Engineer: A tryptophan sits on a strand in the site on our target, a DUF1344 domain-containing protein from unclassified Candidatus Rokubacteria.

The target sequence is: MKKKAIGMAVALLLVFAVGRARAEEIQGKIKSLDTTDRVFALEDGTQIWVAEGLSMGTLKEGASVKASYEERDGRKVATSIEVK

The starting nanobody is: QVQLQESGGGLVQPGSSLRLSCAASGFNASVYYRHWVRQAPGKGPEWVSIISPFGNQTNYATSVKGRFSISRDNPSKTLYLQMNSLRPEDSAVYYCARGTGFSPSPDEYLFGDPYRGQGTQVTVSS

Here is the predicted structure of the unmutated complex.
């Protein structure tokens, strides 16, 4: 959606108070990882991108993780990751 | 460097089958959604199919559903499109692409690098 054309903030600044949880949670085991592109896939096939600023250092294939993520431009972007 | 190379096209008669391949190198292909997109002369790109990183989710454009099947082999970094019951309107250059999500439009849903292989020509003609 082109935000610059619509005066109300329809999905704009005015609507972030709206709706559901801003982040969702997912748990799973990492099956494949690309540390250069900052992306991994869980065993169920879910692709998760890692937000700039989060550490990649403990993420490895086989690790069990709990991630909180947001949807941005068709991507699931993790904003926190807990390795179990 | 990221490279994508399509192959397997050809000149065939209506009703024939072809299997396209896309070899990937320079990145971990198994974490990506992968797509097939096609472009006929004088037309814009048309999204054909998508497959999830491990192959457990697929989807197809309505025009090819039931005739085409997408698959992938992650150890060899190869993506496939099995095309059955080919029709003249399937004639196009076919490109593979990598993506960042499940999405219905090629222009809005191909995140990451633009699809840049040379493509493989499929011509269906009697």
């Amino acid at each position: 959606m082109k935000k610059k054309a619509i005066g109300m903030a329809v999905a704009l600044l005015l609507v972030f108070a709206v709706g559901r949880a801003r982040a969702e949670e997912i748990q799973g085991k990492i099956k494949s990882l690309d540390t250069t592109d900052r992306v991994f896939a869980l065993e169920d096939g879910t692709q998760i991108w890692v937000a700039e600023g989060l550490s990649m250092g403990t993420l490895k294939e086989g690790a069990s993780v709990k991630a909180s993520y947001e949807e941005r431009d068709g991507r699931k972007v993790a904003t926190s990751i807990e390795v179990k | 460097q990221v490279q994508l190379q399509e192959s397997g096209g050809g000149l065939v008669q209506p009703g024939s089958s072809l299997r396209l391949s896309c070899a990937a190198s320079g990145f971990n292909a198994s974490v990506y959604y992968r797509h097939w997109v096609r472009q006929a002369p004088g037309k814009g790109p048309e999204w054909v199919s998508i497959i999830s990183p491990f192959g457990n989710q697929t989807n197809y454009a309505t025009s090819v559903k039931g005739r085409f099947s997408i698959s992938r082999d992650n150890p060899s970094k190869t993506l496939y499109l099995q095309m059955n019951s080919l029709r003249p309107e399937d004639s196009a250059v076919y490109y593979c692409a990598r993506g960042t999500g499940f999405s219905p439009s090629p222009d809005e849903y191909l995140f990451g690098d633009p699809y840049r292989g040379q493509g493989t020509q499929v011509t269906v003609s009697s």

Analyst: That is target Trp49, which binder Tyr32 and Thr100 lie against. Every structure and effect here is computed by prediction, not measured. Numbering is sequential, not an antibody scheme.

Engineer: What comes of the first trial, Tyr33 to Asp in CDR1 with Gly101 to Arg in CDR3?

Analyst: It is predicted to bind far worse. Tyr33 rests on target Gln47, while Gly101 only grazes Gln47 and Gly74. The variant has no reliable pose, and neither substitution can be singled out.

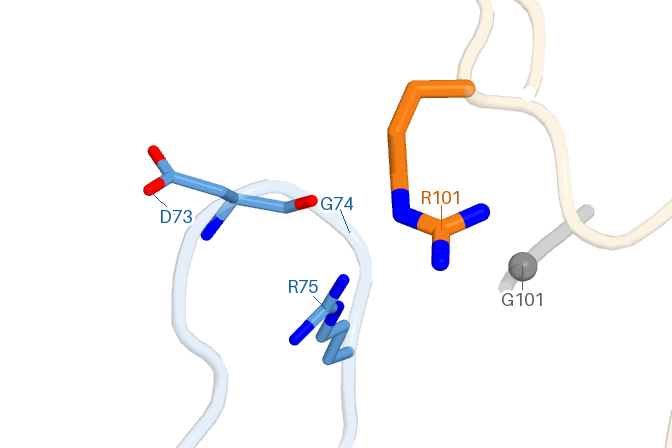
Gly101 to Arg on the earlier pose near target Asp73, Gly74 and Arg75, with old side chains gray, new ones orange and target residues blue. Each close-up shows one of several predicted models, with close polar atoms joined by dashes; some don't hold up in repeat predictions, and the text doesn't count them.

Engineer: And Phe54 to Asp, in CDR2?

Analyst: That is predicted to be deleterious. The ring covers target Lys31, Ser32, Ala41 and Gly45. The variant's placement is uncertain, but a small carboxylate probably cannot replace that broad nonpolar face.

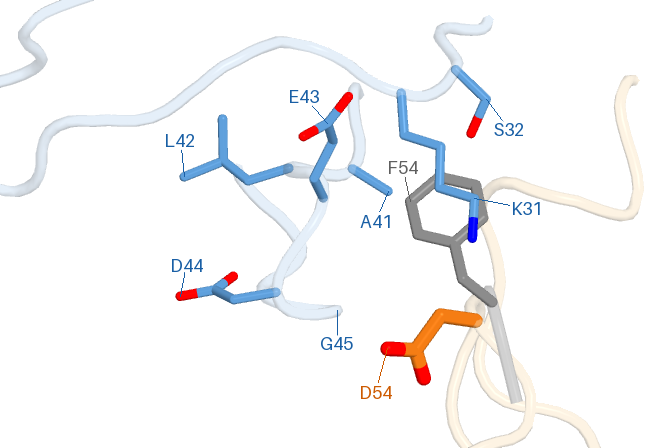
Phe54 to Asp beside target Lys31, Ser32, Ala41 and Gly45.

Engineer: What about Tyr32 to Arg, in CDR1?

Analyst: It is predicted to be very damaging. Tyr32 hydrogen-bonds to target Asp37 and leans on Trp49. Arginine could pair with the acid, yet no dependable pose emerges, suggesting that charge cannot replace the phenol's fit.

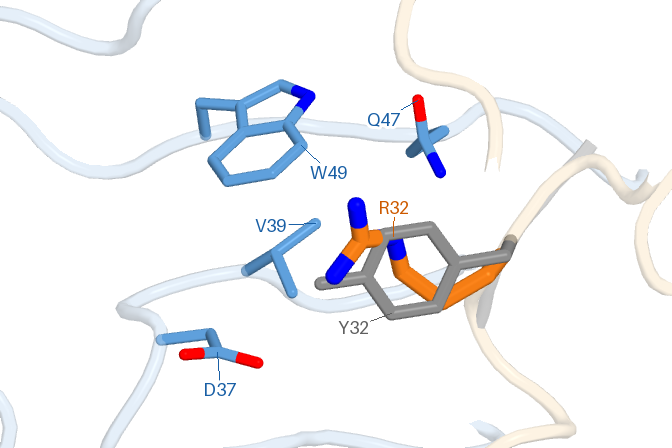
Tyr32 to Arg beside target Asp37 and Trp49.

Engineer: How does Glu108 to Tyr fare, in CDR3?

Analyst: It is predicted to bind better and becomes the incumbent, the design that subsequent substitutions build on. Neither residue touches the target steadily, so contacts don't explain the gain.

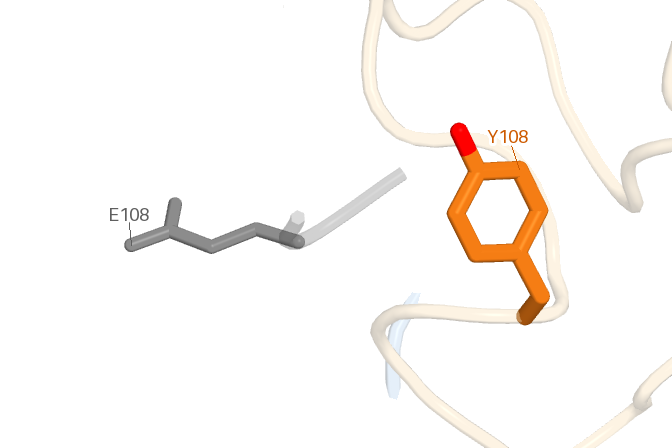
Glu108 to Tyr, with the old binder overlaid on the new pose.

Engineer: What about Tyr32 to Val, Phe54 to Leu and, in CDR3, Thr100 to His?

Analyst: Together they are predicted to be strongly deleterious, with no trustworthy pose. The rings against target Trp49 and Ala41 disappear, and the threonine against Arg75 is replaced. Lost aromatic packing is a plausible cause, though the effects are entangled.

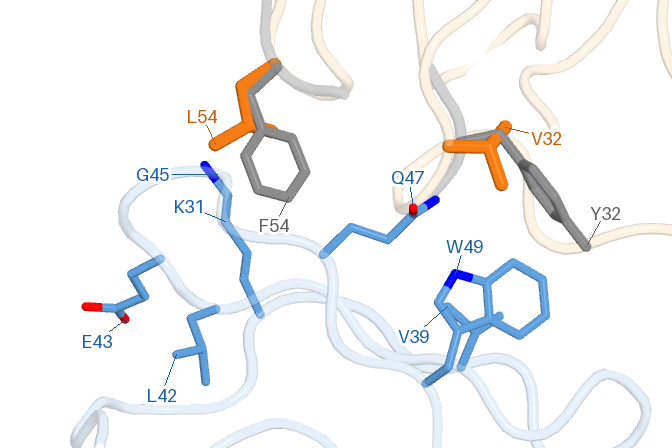
Phe54 to Leu and Tyr32 to Val on the earlier pose, near target Lys31, Gly45 and Trp49.

Engineer: And Asn28 to Asp and Tyr32 to Phe in CDR1, with Arg98 to Ser in CDR3?

Analyst: This trial is predicted to bind much worse. Asn28 hydrogen-bonds to target Ser32, the Leu33 backbone and, through its own backbone, Asp34. Arg98 forms a salt bridge with target Asp37. The new arrangement is unclear, but removing Asp37's partners and adding negative charge near Asp34 could both hurt.

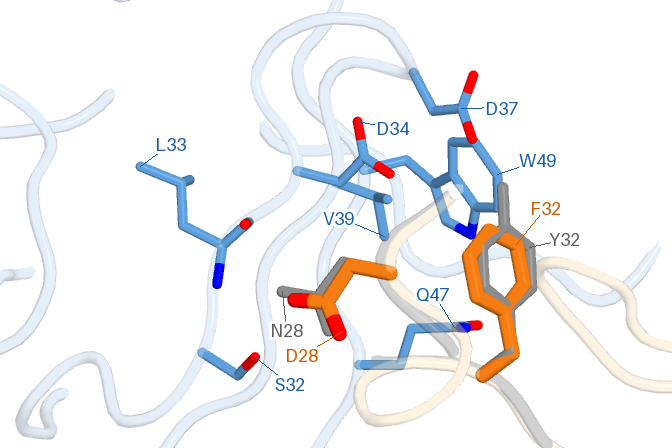
Asn28 to Asp and Tyr32 to Phe on the earlier pose, near target Ser32, Asp34 and Asp37.

Engineer: What of Val31 to Met in CDR1 with Leu110 to Ser in CDR3?

Analyst: The pair is predicted to be highly damaging and cannot be placed reliably. Val31 nestles against target Ser32, Leu33, Val39 and Ala41, its backbone bonding to Gln47. Methionine may be too long there, though Leu110, without lasting target contact, could matter indirectly.

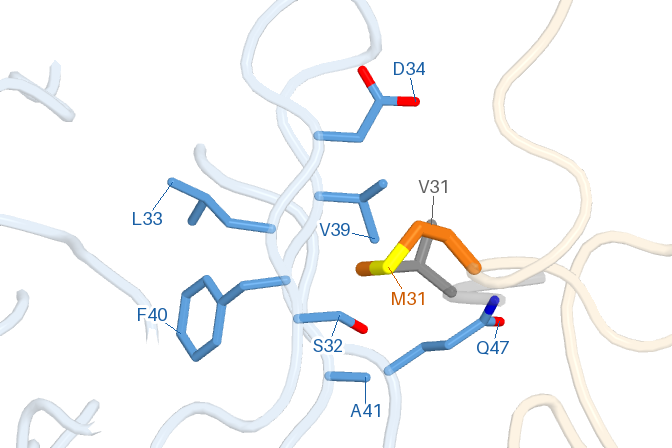
Val31 to Met among target Ser32, Leu33, Val39 and Ala41.

Engineer: And Phe111 to Leu with Asp113 to Val, both in CDR3?

Analyst: The variant is predicted to bind far worse and lacks a convincing pose. Neither original residue consistently meets the target, so the contacts offer no explanation.

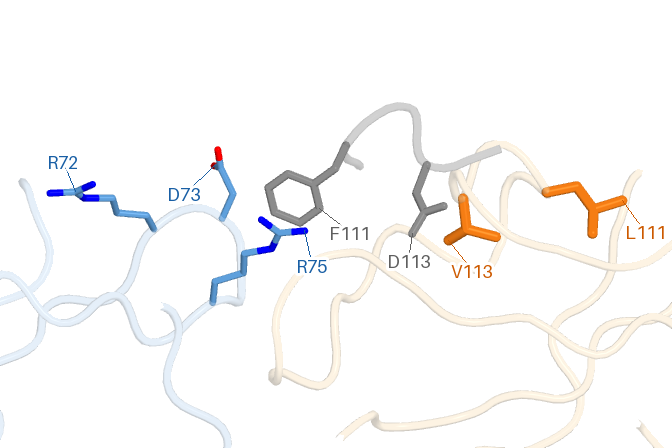
Phe111 to Leu and Asp113 to Val on the earlier pose, near target Arg72, Asp73 and Arg75.

Engineer: How about Thr100 to Trp with Gly112 to Ser, in the same loop?

Analyst: They are predicted to be beneficial, and both join the incumbent. Where threonine touches target Arg75, tryptophan spreads over Trp49, Gly74 and Arg75 and hydrogen-bonds to the Asp73 backbone. Position 112 has no steady contact either way, so the indole is the likelier contributor, though it isn't isolated.

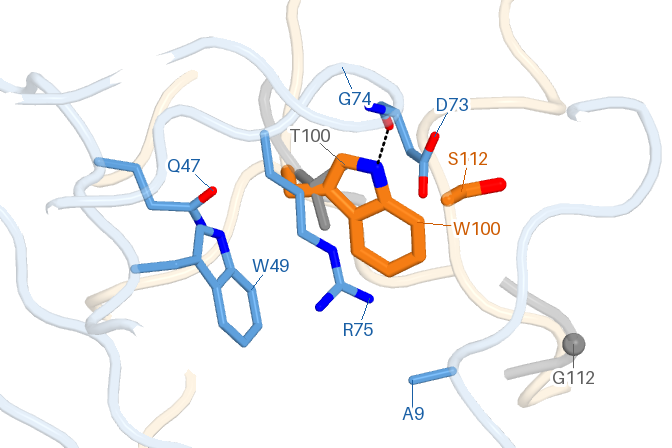
Thr100 to Trp and Gly112 to Ser on the new pose, near target Trp49, Asp73, Gly74 and Arg75.

Engineer: What follows from Tyr32 to Phe with Trp100 to Thr?

Analyst: That is predicted to be severely deleterious. Phe32 touches target Asp37, Val39 and Trp49 but lacks the hydroxyl that bonds to Asp37. Thr100 keeps Arg75 and makes a backbone hydrogen bond to Trp49, but loses Asp73 and Gly74. Binder Val31 also leaves target Ala41. Either substitution could be responsible.

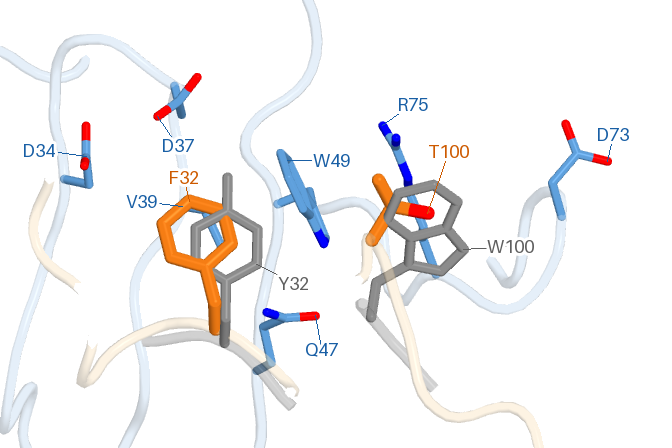
Trp100 to Thr and Tyr32 to Phe near target Asp37, Trp49 and Arg75.

Engineer: And Asn28 to Ile, Phe54 to Tyr and, in CDR3, Gly99 to Ser?

Analyst: This combination is predicted to bind much worse, with its pose unresolved. Isoleucine cannot make Asn28's side-chain hydrogen bonds, tyrosine adds a hydroxyl to the ring over target Ala41, and serine might disturb Gly99's backbone bond to target Gln47. Their shares are unknown.

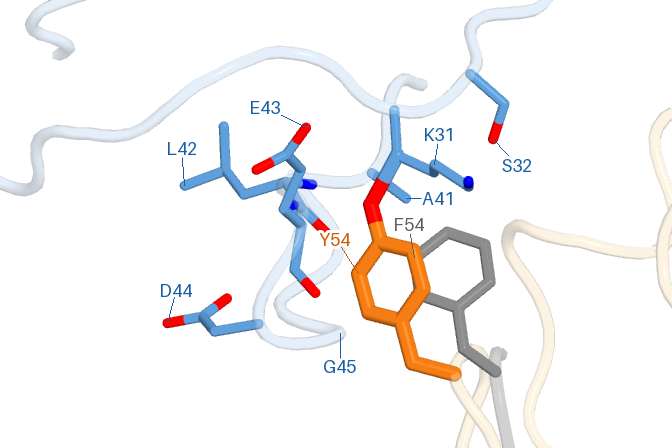
Phe54 to Tyr beside target Lys31, Ser32, Ala41 and Gly45.

Engineer: What about Tyr32 to Arg with Phe111 to His?

Analyst: They are predicted to be very damaging, even though Arg32 forms a salt bridge with target Asp37 and still meets Trp49. Phe111 touches target Gly74 in this incumbent, and histidine loses that contact. Binder Phe54 also slips off target Ser32.

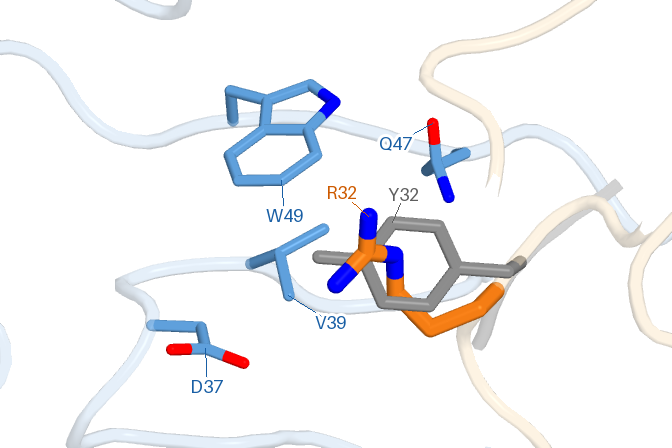
Tyr32 to Arg near target Asp37, Val39 and Trp49.

Engineer: And Asn56 to His in CDR2 with Asp113 to Phe?

Analyst: The pair is predicted to bind far worse. Histidine loses Asn56's hydrogen bond to the target Asp44 backbone, and binder Val31 parts from target Val39. Those losses may matter, but so might position 113, despite having no stable contact before or after.

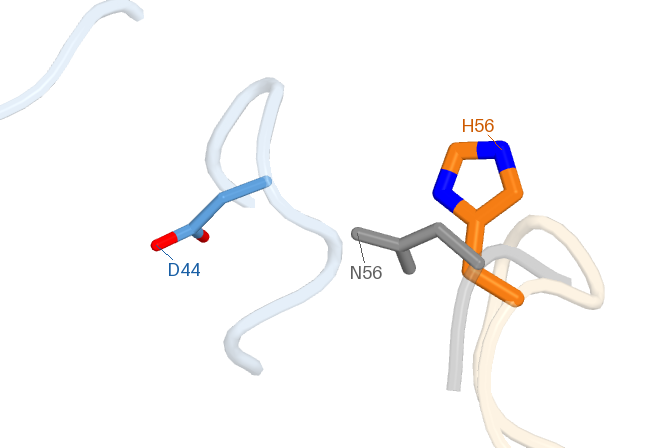
Asn56 to His near target Asp44.

Engineer: What does Phe111 to His do alone?

Analyst: It is predicted to be neutral, and the incumbent stays. The lost contact with target Gly74 seems dispensable, which points to Arg32 as the problem in the earlier pairing.

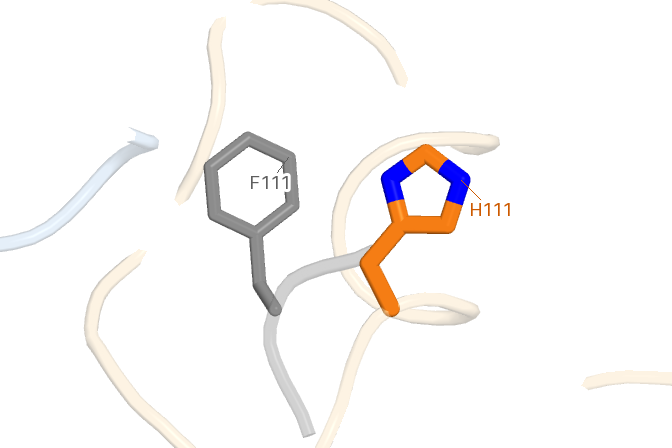
Phe111 to His, with the old binder overlaid on the new pose.

Engineer: And Phe111 to His, Asp113 to Ile and Pro114 to Asp, all in CDR3?

Analyst: This trial is predicted to be advantageous, and all three are kept. None of the new residues holds a target contact, and position 111 again gives up Gly74. However, binder Tyr108 now lies against Gly74 and hydrogen-bonds to its backbone, perhaps because the loop settles differently.

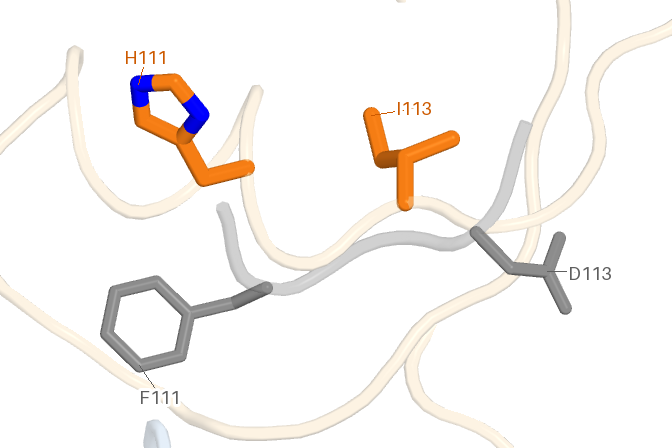
Phe111 to His and Asp113 to Ile, with the old binder overlaid on the new pose.

Engineer: What about Phe27 to Tyr in CDR1, with Val31 to Trp and Phe54 to Met?

Analyst: They are predicted to be strongly deleterious, leaving no credible pose. Phe27 only brushes target Asp34 and Asp37. Tryptophan may overcrowd Val31's place by target Leu33, and methionine lacks Phe54's flat face, but neither explanation is isolated.

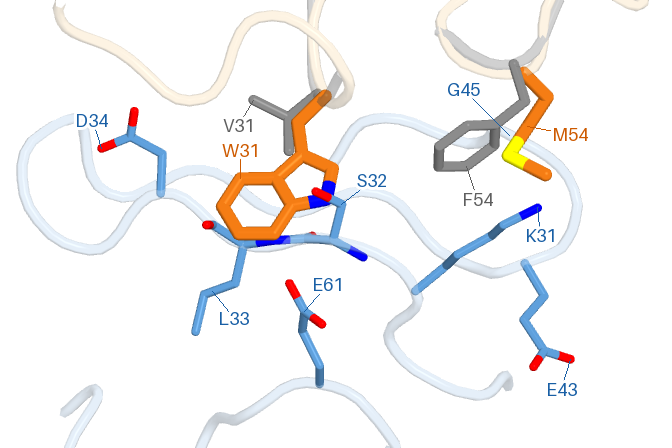
Val31 to Trp and Phe54 to Met on the earlier pose, near target Lys31, Ser32, Leu33 and Gly45.

Engineer: Which design is best overall?

Analyst: The incumbent carrying Trp100, Tyr108, His111, Ser112, Ile113 and Asp114 is predicted to bind far better than the start, with a confidently modelled interface.

Its sequence is: QVQLQESGGGLVQPGSSLRLSCAASGFNASVYYRHWVRQAPGKGPEWVSIISPFGNQTNYATSVKGRFSISRDNPSKTLYLQMNSLRPEDSAVYYCARGWGFSPSPDYYLHSIDYRGQGTQVTVSS

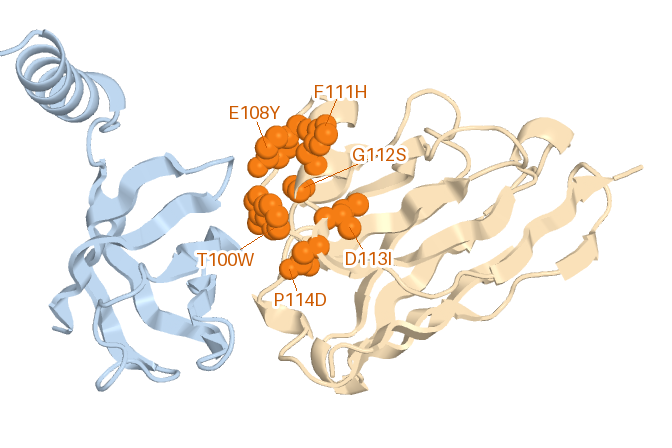
The final complex, with the target pale blue, the binder pale orange and side chains that differ from the start as orange spheres.

Engineer: What does this target want from a binder?

Analyst: The predictions favor polar Asn28 and Ser30 beside target Ser32, compact Val31 against Leu33 and Ala41, and aromatic Tyr33 and Phe54 over Gln47 and Ala41, respectively. They pair target Asp37 with binder Tyr32 and Arg98. In CDR3 they favor large aromatics that also hydrogen-bond: Trp100 across target Trp49 and the Asp73 to Arg75 stretch, and Tyr108 at Gly74.

They argue most directly against aspartate at binder position 54 and arginine at 32. Extra bulk at 31 and replacement of Asn28 or Asn56 also look risky, though only from combined substitutions. CDR3 residues without steady contacts deserve care too, since changing them shifts predicted binding in both directions.